User: Which surface of the target does this minibinder cover? The target is a NodB homology domain-containing protein from Spirosomataceae.

Target sequence: MKKLKFFSLLFVFFLILNANAQNQIAITIDDLPFVSELNLKHAEESTDKLLDKIKKNGIKAVGFVNEKSVVKLGEMDNRAAMLERWLFNGNQLGNHTFSHPSFNTTSLEDFKTELLKGEVITSELNKKYRETKKYFRYPFLQTGPDSLKKYGFEKVLAEQGYINAPVTIEADDWYFNKVYMDAMRAGSKELMKTVAEKYIQHNKEYFDYYLKLTQEVVGRPIKHIFLCHANALNADYFDELCKVMTDKGFSFISLDEALTDEIYKHKETVLTTGGFPWLHRWRMTDKKKTTIKDVEIPADIKALYEKK

Starting binder: MSDEETEKKLKKLKELVREIFGIVNYDVRELLEIENLDEYGEYLGDLDEEKAEEIIKIIKELKEKR

The predicted pose of the binder on its target:
């Protein structure tokens, strides 16, 4: 009785200490070299700005590449150089397919072709920088709507030496960035600032949501994997986004380190067309309902998004 | 099928999907992209047999209009 009670008290004390332990998050960024830019110069300057902020915050990120976006007529060398700057600054590059197709409407064989076409420039750059890890990110986080596609492509990834990069926390930045870029093209610096402030506030709430969801689904802190995109909104406001995370006790880790969490060995069996973060995939696999209210994009942002 | 009937079916589909998946931001039109409805029906049936049957029926009706 006393030994069991003492062991239970030590176990509870250990859990309390670990519950107060620093949150850990890997930064992953999709749609390299860049998306939604005004022109090549804007993409190049924004890439340098984003990379400087990544480095300043002590982050080793993984950037996921759409190689179709590199092979733009007259700009290929410049856009390949943008990818090389990621590696030069100590980051990693992963495969995001060639053209970012939906796996819902793409055959398994065509999706395999997309993988292989998506590694040509990236593999040469990785070789130059002695990067040996091969990371893949599903476009739209769509892992296949049936068992043939889902498990067939998992086999393709394994055969080609790729590791899937899951997502546990997303930003909805692509939604805010459309409105941000519309404002930029219209010359409305005031609206740009308002959209960016709402984006940051949204993520303050969204991180709280995902931390609560993690506790509900997993029952402990995990090594998180964050998804955002290589766009102007993030290039301009990445420091503020990082502050949201550090104010909530997050420290930055590599994707290599995040994937050491045992939760990523948990099989998920979701067969649907939706692209969901892995907390939902694990919850649905375990047939767990959530009691935690999702965070909606602000109504005024929705109205501006739908305007055009 | 009329546009009103289509919207009513999409609304019902959204309600059923929310009840099974517990996800508010799911675009139920993506369910029309499913090719193997027999397997999907079995998958949903493991979650909720009655709702699975209704979901598959609605998907088939919407796909026939396309």
């Amino acid at each position: 009785m006393k030994k069991l009670k003492f062991f239970s008290l030590l176990f509870v004390f250990f859990l309390i200490l670990n519950a107060n332990a620093q949150n850990q998050i890997a930064i992953t960024i999709d749609d390299l070299p860049f998306v939604s830019e005004l022109n090549l110069k804007h993409a190049e300057e924004s890439t340098d700005k984003l990379l400087d902020k990544i480095k300043k915050n002590g982050i080793k990120a993984v950037g996921f590449v759409n190689e179709k976006s590199v092979v733009k007529l007259g700009e290929m060398d410049n856009r390949a150089a943008m990818l090389e700057r990621w590696l030069f600054n100590g980051n990693q590059l992963g495969n995001h397919t060639f053209s970012h197709p939906s796996f819902n409407t793409t055959s398994l064989e065509d999706f395999k072709t997309e993988l292989l076409k998506g590694e040509v420039i990236t593999s040469e750059l990785n070789k130059k920088y002695r990067e040996t890890k091969k990371y893949f990110r599903y476009p739209f986080l769509q892992t296949g709507p049936d068992s043939l596609k889902k498990y067939g492509f998992e086999k393709v990834l394994a055969e080609q030496g790729y590791i899937n990069a899951p997502v546990t926390i997303e930003a909805d930045d692509w939604y805010f960035n459309k409105v941000y870029m519309d404002a930029m093209r219209a010359g409305s610096k005031e609206l740009m600032k308002t959209v960016a402030e709402k984006y940051i506030q949204h993520n303050k709430e969204y991180f709280d949501y995902y931390l609560k969801l993690t506790q509900e689904v997993v029952g402990r802190p995990i090594k998180h994997i964050f998804l955002c995109h290589a766009n102007a909104l993030n290039a301009d406001y990445f420091d503020e986004l990082c502050k949201v995370m550090t104010d909530k006790g997050f420290s930055f880790i590599s994707l290599d380190e995040a994937l050491t969490d045992e939760i990523y060995k948990h099989k998920e069996t979701v067969l649907t067309t939706g692209g969901f973060p892995w907390l939902h995939r694990w919850r649905m696999t375990d047939k767990k309902k959530t009691t935690i209210k999702d965070v909606e994009i602000p109504a005024d942002i929705k109205a501006l998004y739908e305007k055009k | 099928m009329s546009d009103e009937e289509t919207e009513k079916k999409l609304k019902k589909l959204k309600e059923l999907v929310r009840e099974i998946f517990g996800i508010v931001n799911y675009d139920v039109r993506e369910l029309l992209e499913i090719e193997n409805l027999d397997e999907y029906g079995e998958y949903l049936g493991d979650l909720d047999e009655e709702k699975a049957e209704e979901i598959i029926k609605i998907i088939k009706e919407l796909k026939e209009k396309r």

Model: It covers a loop running from V270 to F276 and the adjoining helix bearing H280, R283 and M284, and reaches out to target residues N104, S147 and D294. All structures and binding effects discussed here are computed predictions, with no measurement behind them. Each trial mutates the parent sequence, meaning the best binder so far, and is compared with it.

User: What does I23T do?

Model: I23, in a binder loop, rests against target F276 and H280. The mutation is predicted to weaken binding. Threonine touches the same pair, but neighbouring binder residues lose contacts with target T272 and D294. A smaller, more polar side chain probably suits this aromatic patch less well.

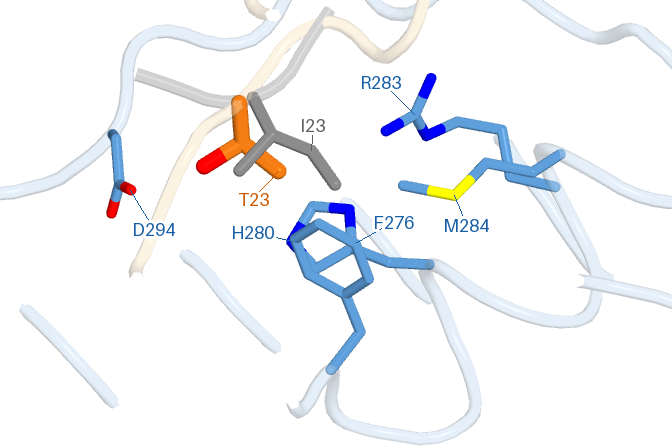
I23T with target F276, H280, R283, M284 and D294, showing the old side chain in gray, the new in orange and target residues in blue. Each close-up shows one of several predicted models, with close polar atoms joined by dashes; the discussion ignores those that don't recur across predictions.

User: And I34V?

Model: Binder loop residue I34 lies against target T273. Predicted binding is essentially unchanged, so the parent sequence stays. Valine only grazes T273, while binder D48 gains a salt bridge to target K289, which may offset the loss.

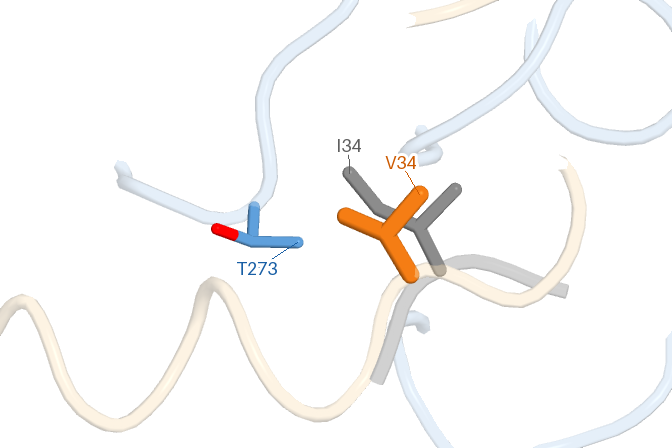
I34V beside target T273.

User: How does E39M fare?

Model: E39, in binder helix 3, hydrogen-bonds to the side chain and backbone of target S147, near the negatively charged D146. The variant is less likely to bind, by the model. No reliable pose emerges, but those hydrogen bonds may matter more than relief from charge repulsion.

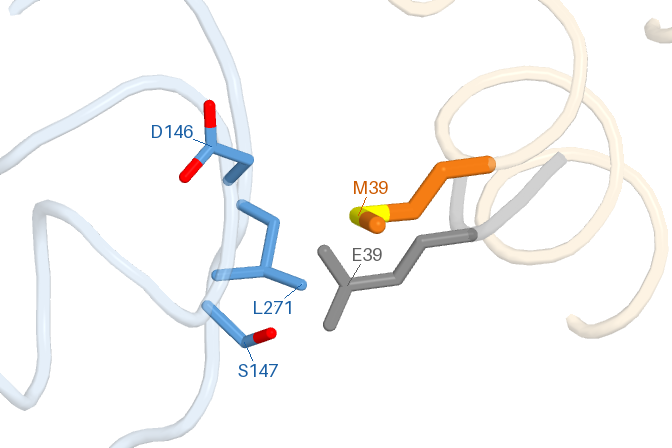
E39M with target D146, S147 and L271.

User: What about D46E?

Model: D46, also in binder helix 3, just brushes target K287. The mutation is predicted to improve binding and joins the parent sequence. Glutamate makes equally little contact, so the contacts do not explain the gain, though its longer reach might favor attraction to the lysine.

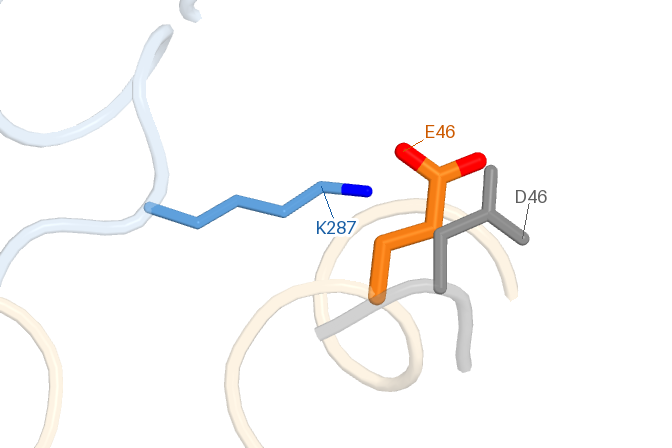
D46E beside target K287.

User: What happens with E30Y?

Model: E30, in binder helix 2, leans on target T273. Tyrosine is predicted to impair binding. It touches T273 and G274, and its backbone hydrogen-bonds to T273, but binder F21, Y26 and Y40 lose contacts with the same loop. The bulky ring may unsettle their fit.

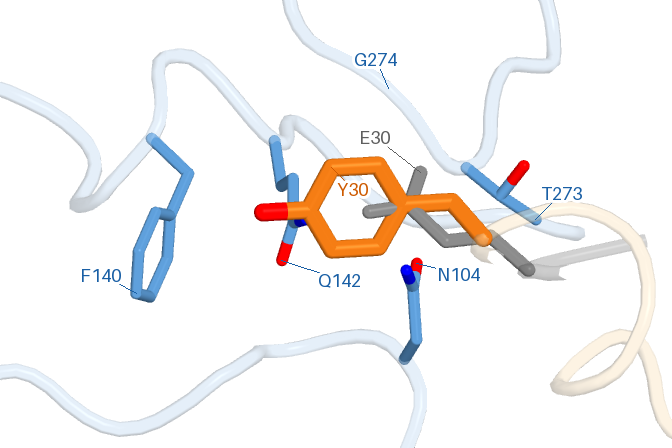
E30Y with target N104, F140, Q142, T273 and G274.

User: And E33P?

Model: E33, further along binder helix 2, touches target T105. Proline is predicted to weaken binding greatly. The variant cannot be placed with confidence; proline lacks a backbone amide hydrogen and plausibly distorts the helix.

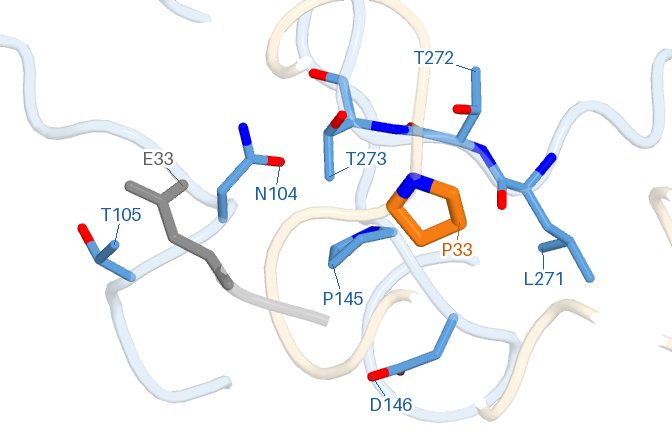
E33P laid onto the parent's pose, with target N104, T105, P145, D146, L271, T272 and T273.

User: What does E33A do at that position?

Model: It replaces the same glutamate against target T105. This variant is also less likely to bind, by the model, though the drop is smaller. Alanine touches target N104 instead, and binder E30 loses its contact with T273. Since alanine suits helices, the glutamate side chain itself probably contributes.

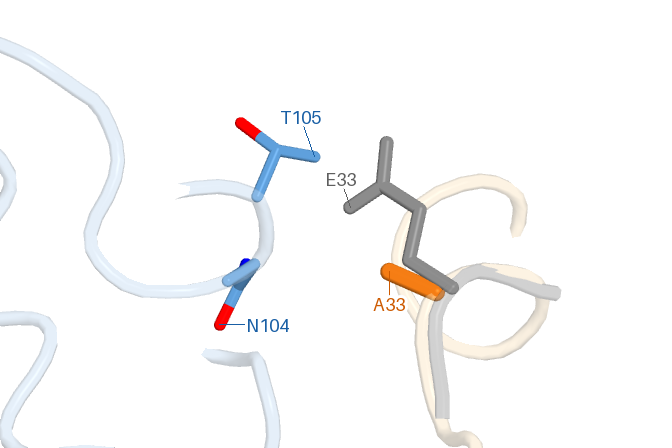
E33A with target N104 and T105.

User: How about E39N?

Model: Binder E39 still hydrogen-bonds to target S147. Asparagine is predicted to impair binding severely, and gives no dependable pose. Polarity alone seems insufficient: taken with E39M, this suggests the site favors glutamate's combination of length and a carboxylate.

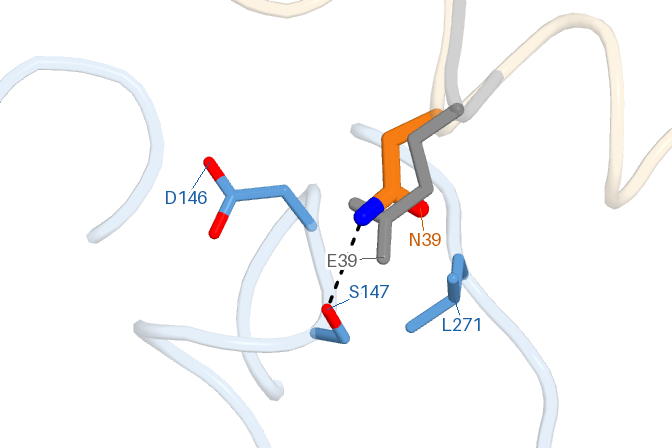
E39N with target D146, S147 and L271.

User: What comes of Y26Q?

Model: Binder loop residue Y26 lies against target T272, G274 and F276, with hydrogen bonds along T272 to G274. The mutation is predicted to strengthen binding and is carried forward with D46E. Glutamine keeps only a contact with G274, while binder N25 now touches F276 and hydrogen-bonds to the backbone of G275. Removing the ring may let the binder loop settle more comfortably.

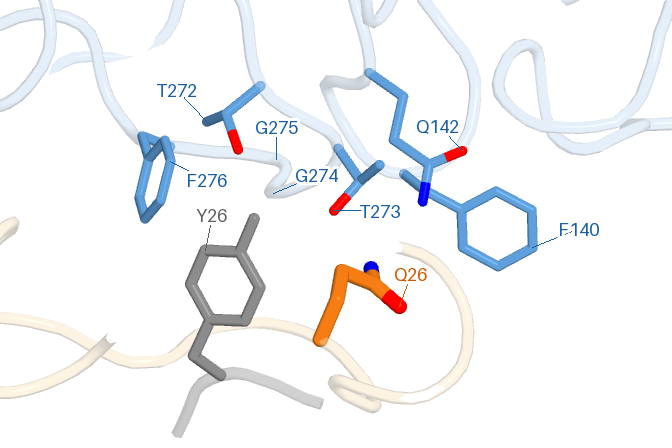
Y26Q with target F140, Q142 and T272 through F276.

User: And V24K?

Model: V24, in the same binder loop, has no persistent target contact in this parent sequence. Lysine is predicted to weaken binding, so valine stays. Yet K24 forms salt bridges with target D172 and D294, hydrogen-bonds to Y206, D294 and V295, and touches I297. Binder R18 also pairs with target E296. Meanwhile binder N25 and Q26 lose their hold on G274 to F276. That loss, or the cost of stripping water from charged groups, may outweigh the gains.

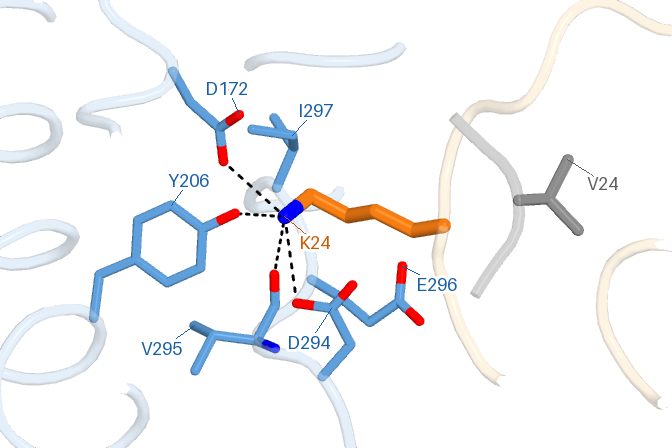
V24K with target D172, Y206 and D294 through I297.

User: What does I23L do?

Model: Binder I23 still sits against target F276 and H280. With leucine the binder is far less likely to bind, by the model. There is no trustworthy pose to interpret, but moving the side chain's branch point may suit this version of the loop poorly.

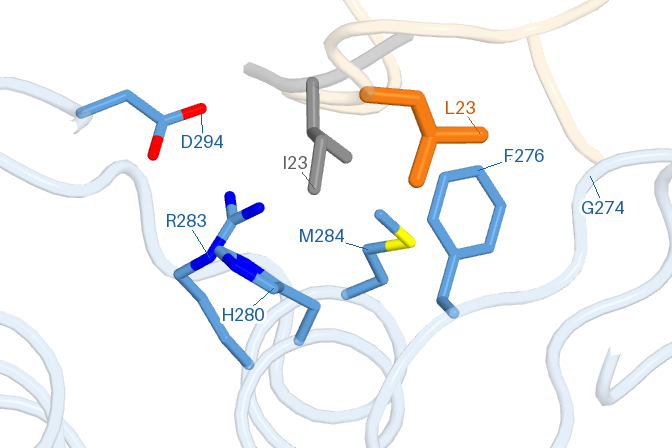
I23L laid onto the parent's pose, with target G274, F276, H280, R283, M284 and D294.

User: What about V24K/Y43F?

Model: Binder V24 lacks a steady partner, and Y43, in helix 3, rests on target V270 and L271. Together the mutations are predicted to improve binding, and both enter the parent sequence. K24 makes the same contacts as it does alone, F43 keeps tyrosine's partners, and binder E39 and Y40 gain contact with L271. Since V24K alone fares worse, Y43F makes the difference alongside it, perhaps because a ring without a hydroxyl better suits that nonpolar patch. Without a trial of Y43F alone, the lysine's contribution is unknown.

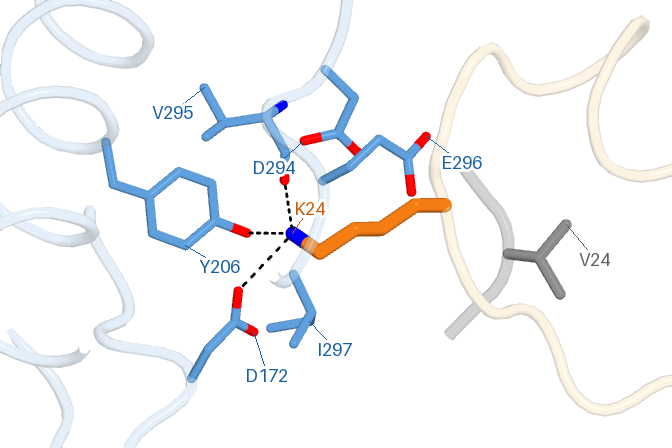
V24K from V24K/Y43F, with the old binder laid onto the new pose beside target D172, Y206 and D294 through I297.

User: How does I23L fare in this parent sequence?

Model: Binder I23 now touches target M284 as well as F276 and H280. Predicted binding hardly changes, and isoleucine stays. Leucine keeps those partners, and the backbone of binder G22 gains a hydrogen bond to target R283. K24's anchoring may make the loop more tolerant, so the earlier penalty appears to depend on the surrounding sequence.

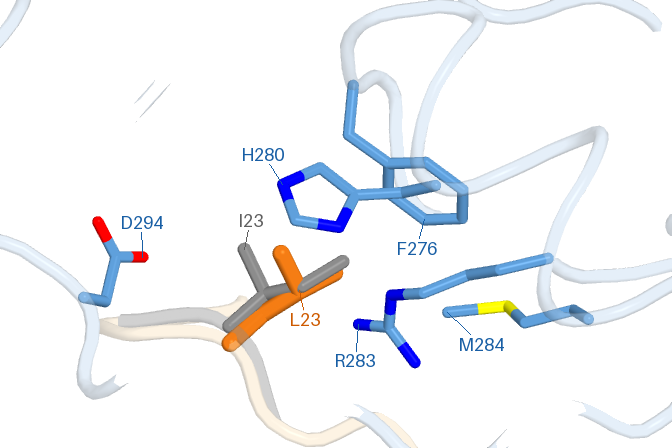
I23L with target F276, H280, R283, M284 and D294.

User: And F21L?

Model: F21, in binder helix 1, contacts target T272 and M284, and its backbone hydrogen-bonds to R283. The variant is about as likely to bind, by the model, and is not adopted. Leucine keeps M284 and R283 but loses T272, while binder Y40 loses its L271 contact and its hydrogen bond to T272. The aromatic ring at position 21 seems dispensable.

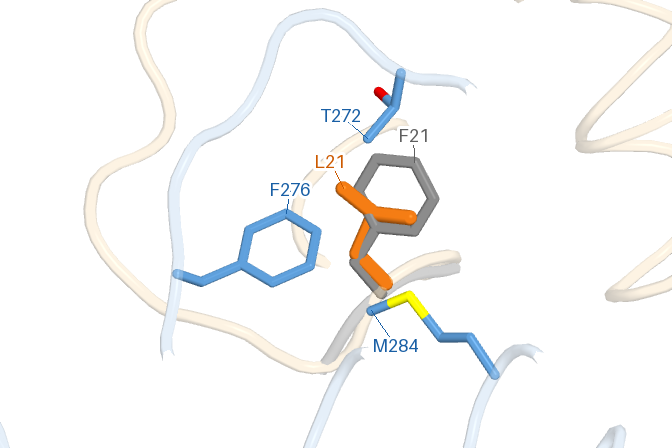
F21L with target T272, F276 and M284.

User: What happens with Y40F?

Model: Y40, in binder helix 3, lies against target L271 and T272 and hydrogen-bonds to the latter. The mutation is predicted to strengthen binding and is kept. Phenylalanine retains only the packing against T272. The contacts alone do not explain the gain; possibly the hydroxyl's bond does not repay the cost of leaving water.

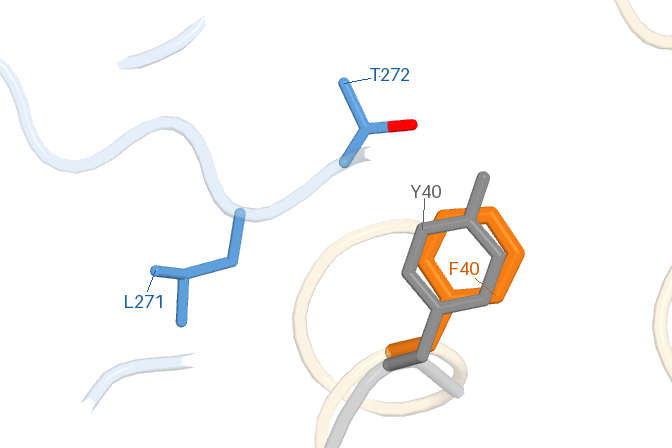
Y40F with target L271 and T272.

User: Which design is best overall, and what does this target want from a binder?

Model: The best carries V24K/Y26Q/Y40F/Y43F/D46E. By the model, it is far more likely to bind than the starting design, and its interface is predicted with confidence.

Its sequence: MSDEETEKKLKKLKELVREIFGIKNQDVRELLEIENLDEFGEFLGELDEEKAEEIIKIIKELKEKR

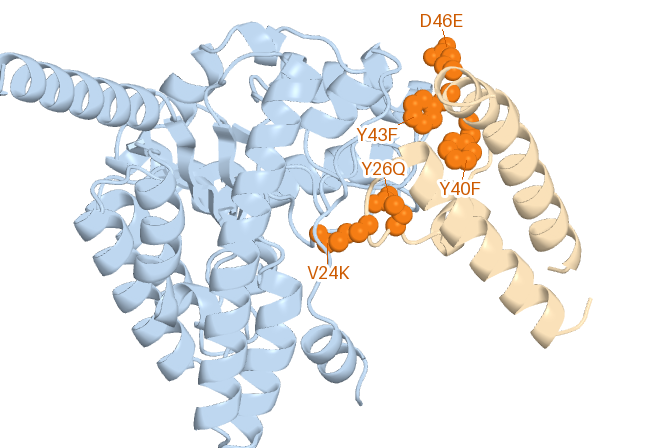
The final complex, with the target in pale blue, the binder in pale orange and the mutated side chains as orange spheres.

The predictions favor a nonpolar center. Binder positions 40 and 43 do best with phenylalanine against target V270 to T272. Position 21 accepts phenylalanine or leucine against M284. Position 23 needs a sizeable hydrophobic side chain against F276, H280 and M284, with isoleucine the safest. At position 26, glutamine is preferred to tyrosine.

Around that center, they favor glutamate at binder position 39 for target S147, at 46 near K287, and at 30 and 33 near N104 and T105. Binder K24 reaches target D172 and D294, but is favored only together with Y43F. Binder R18 and D48 add salt bridges to target E296 and K289.

They argue against threonine at 23, tyrosine at 30, proline or alanine at 33, and methionine or asparagine at 39. Extra contacts are an unreliable guide here: E30Y and V24K alone add some and weaken predicted binding, while Y26Q and Y40F give up hydrogen bonds and improve it.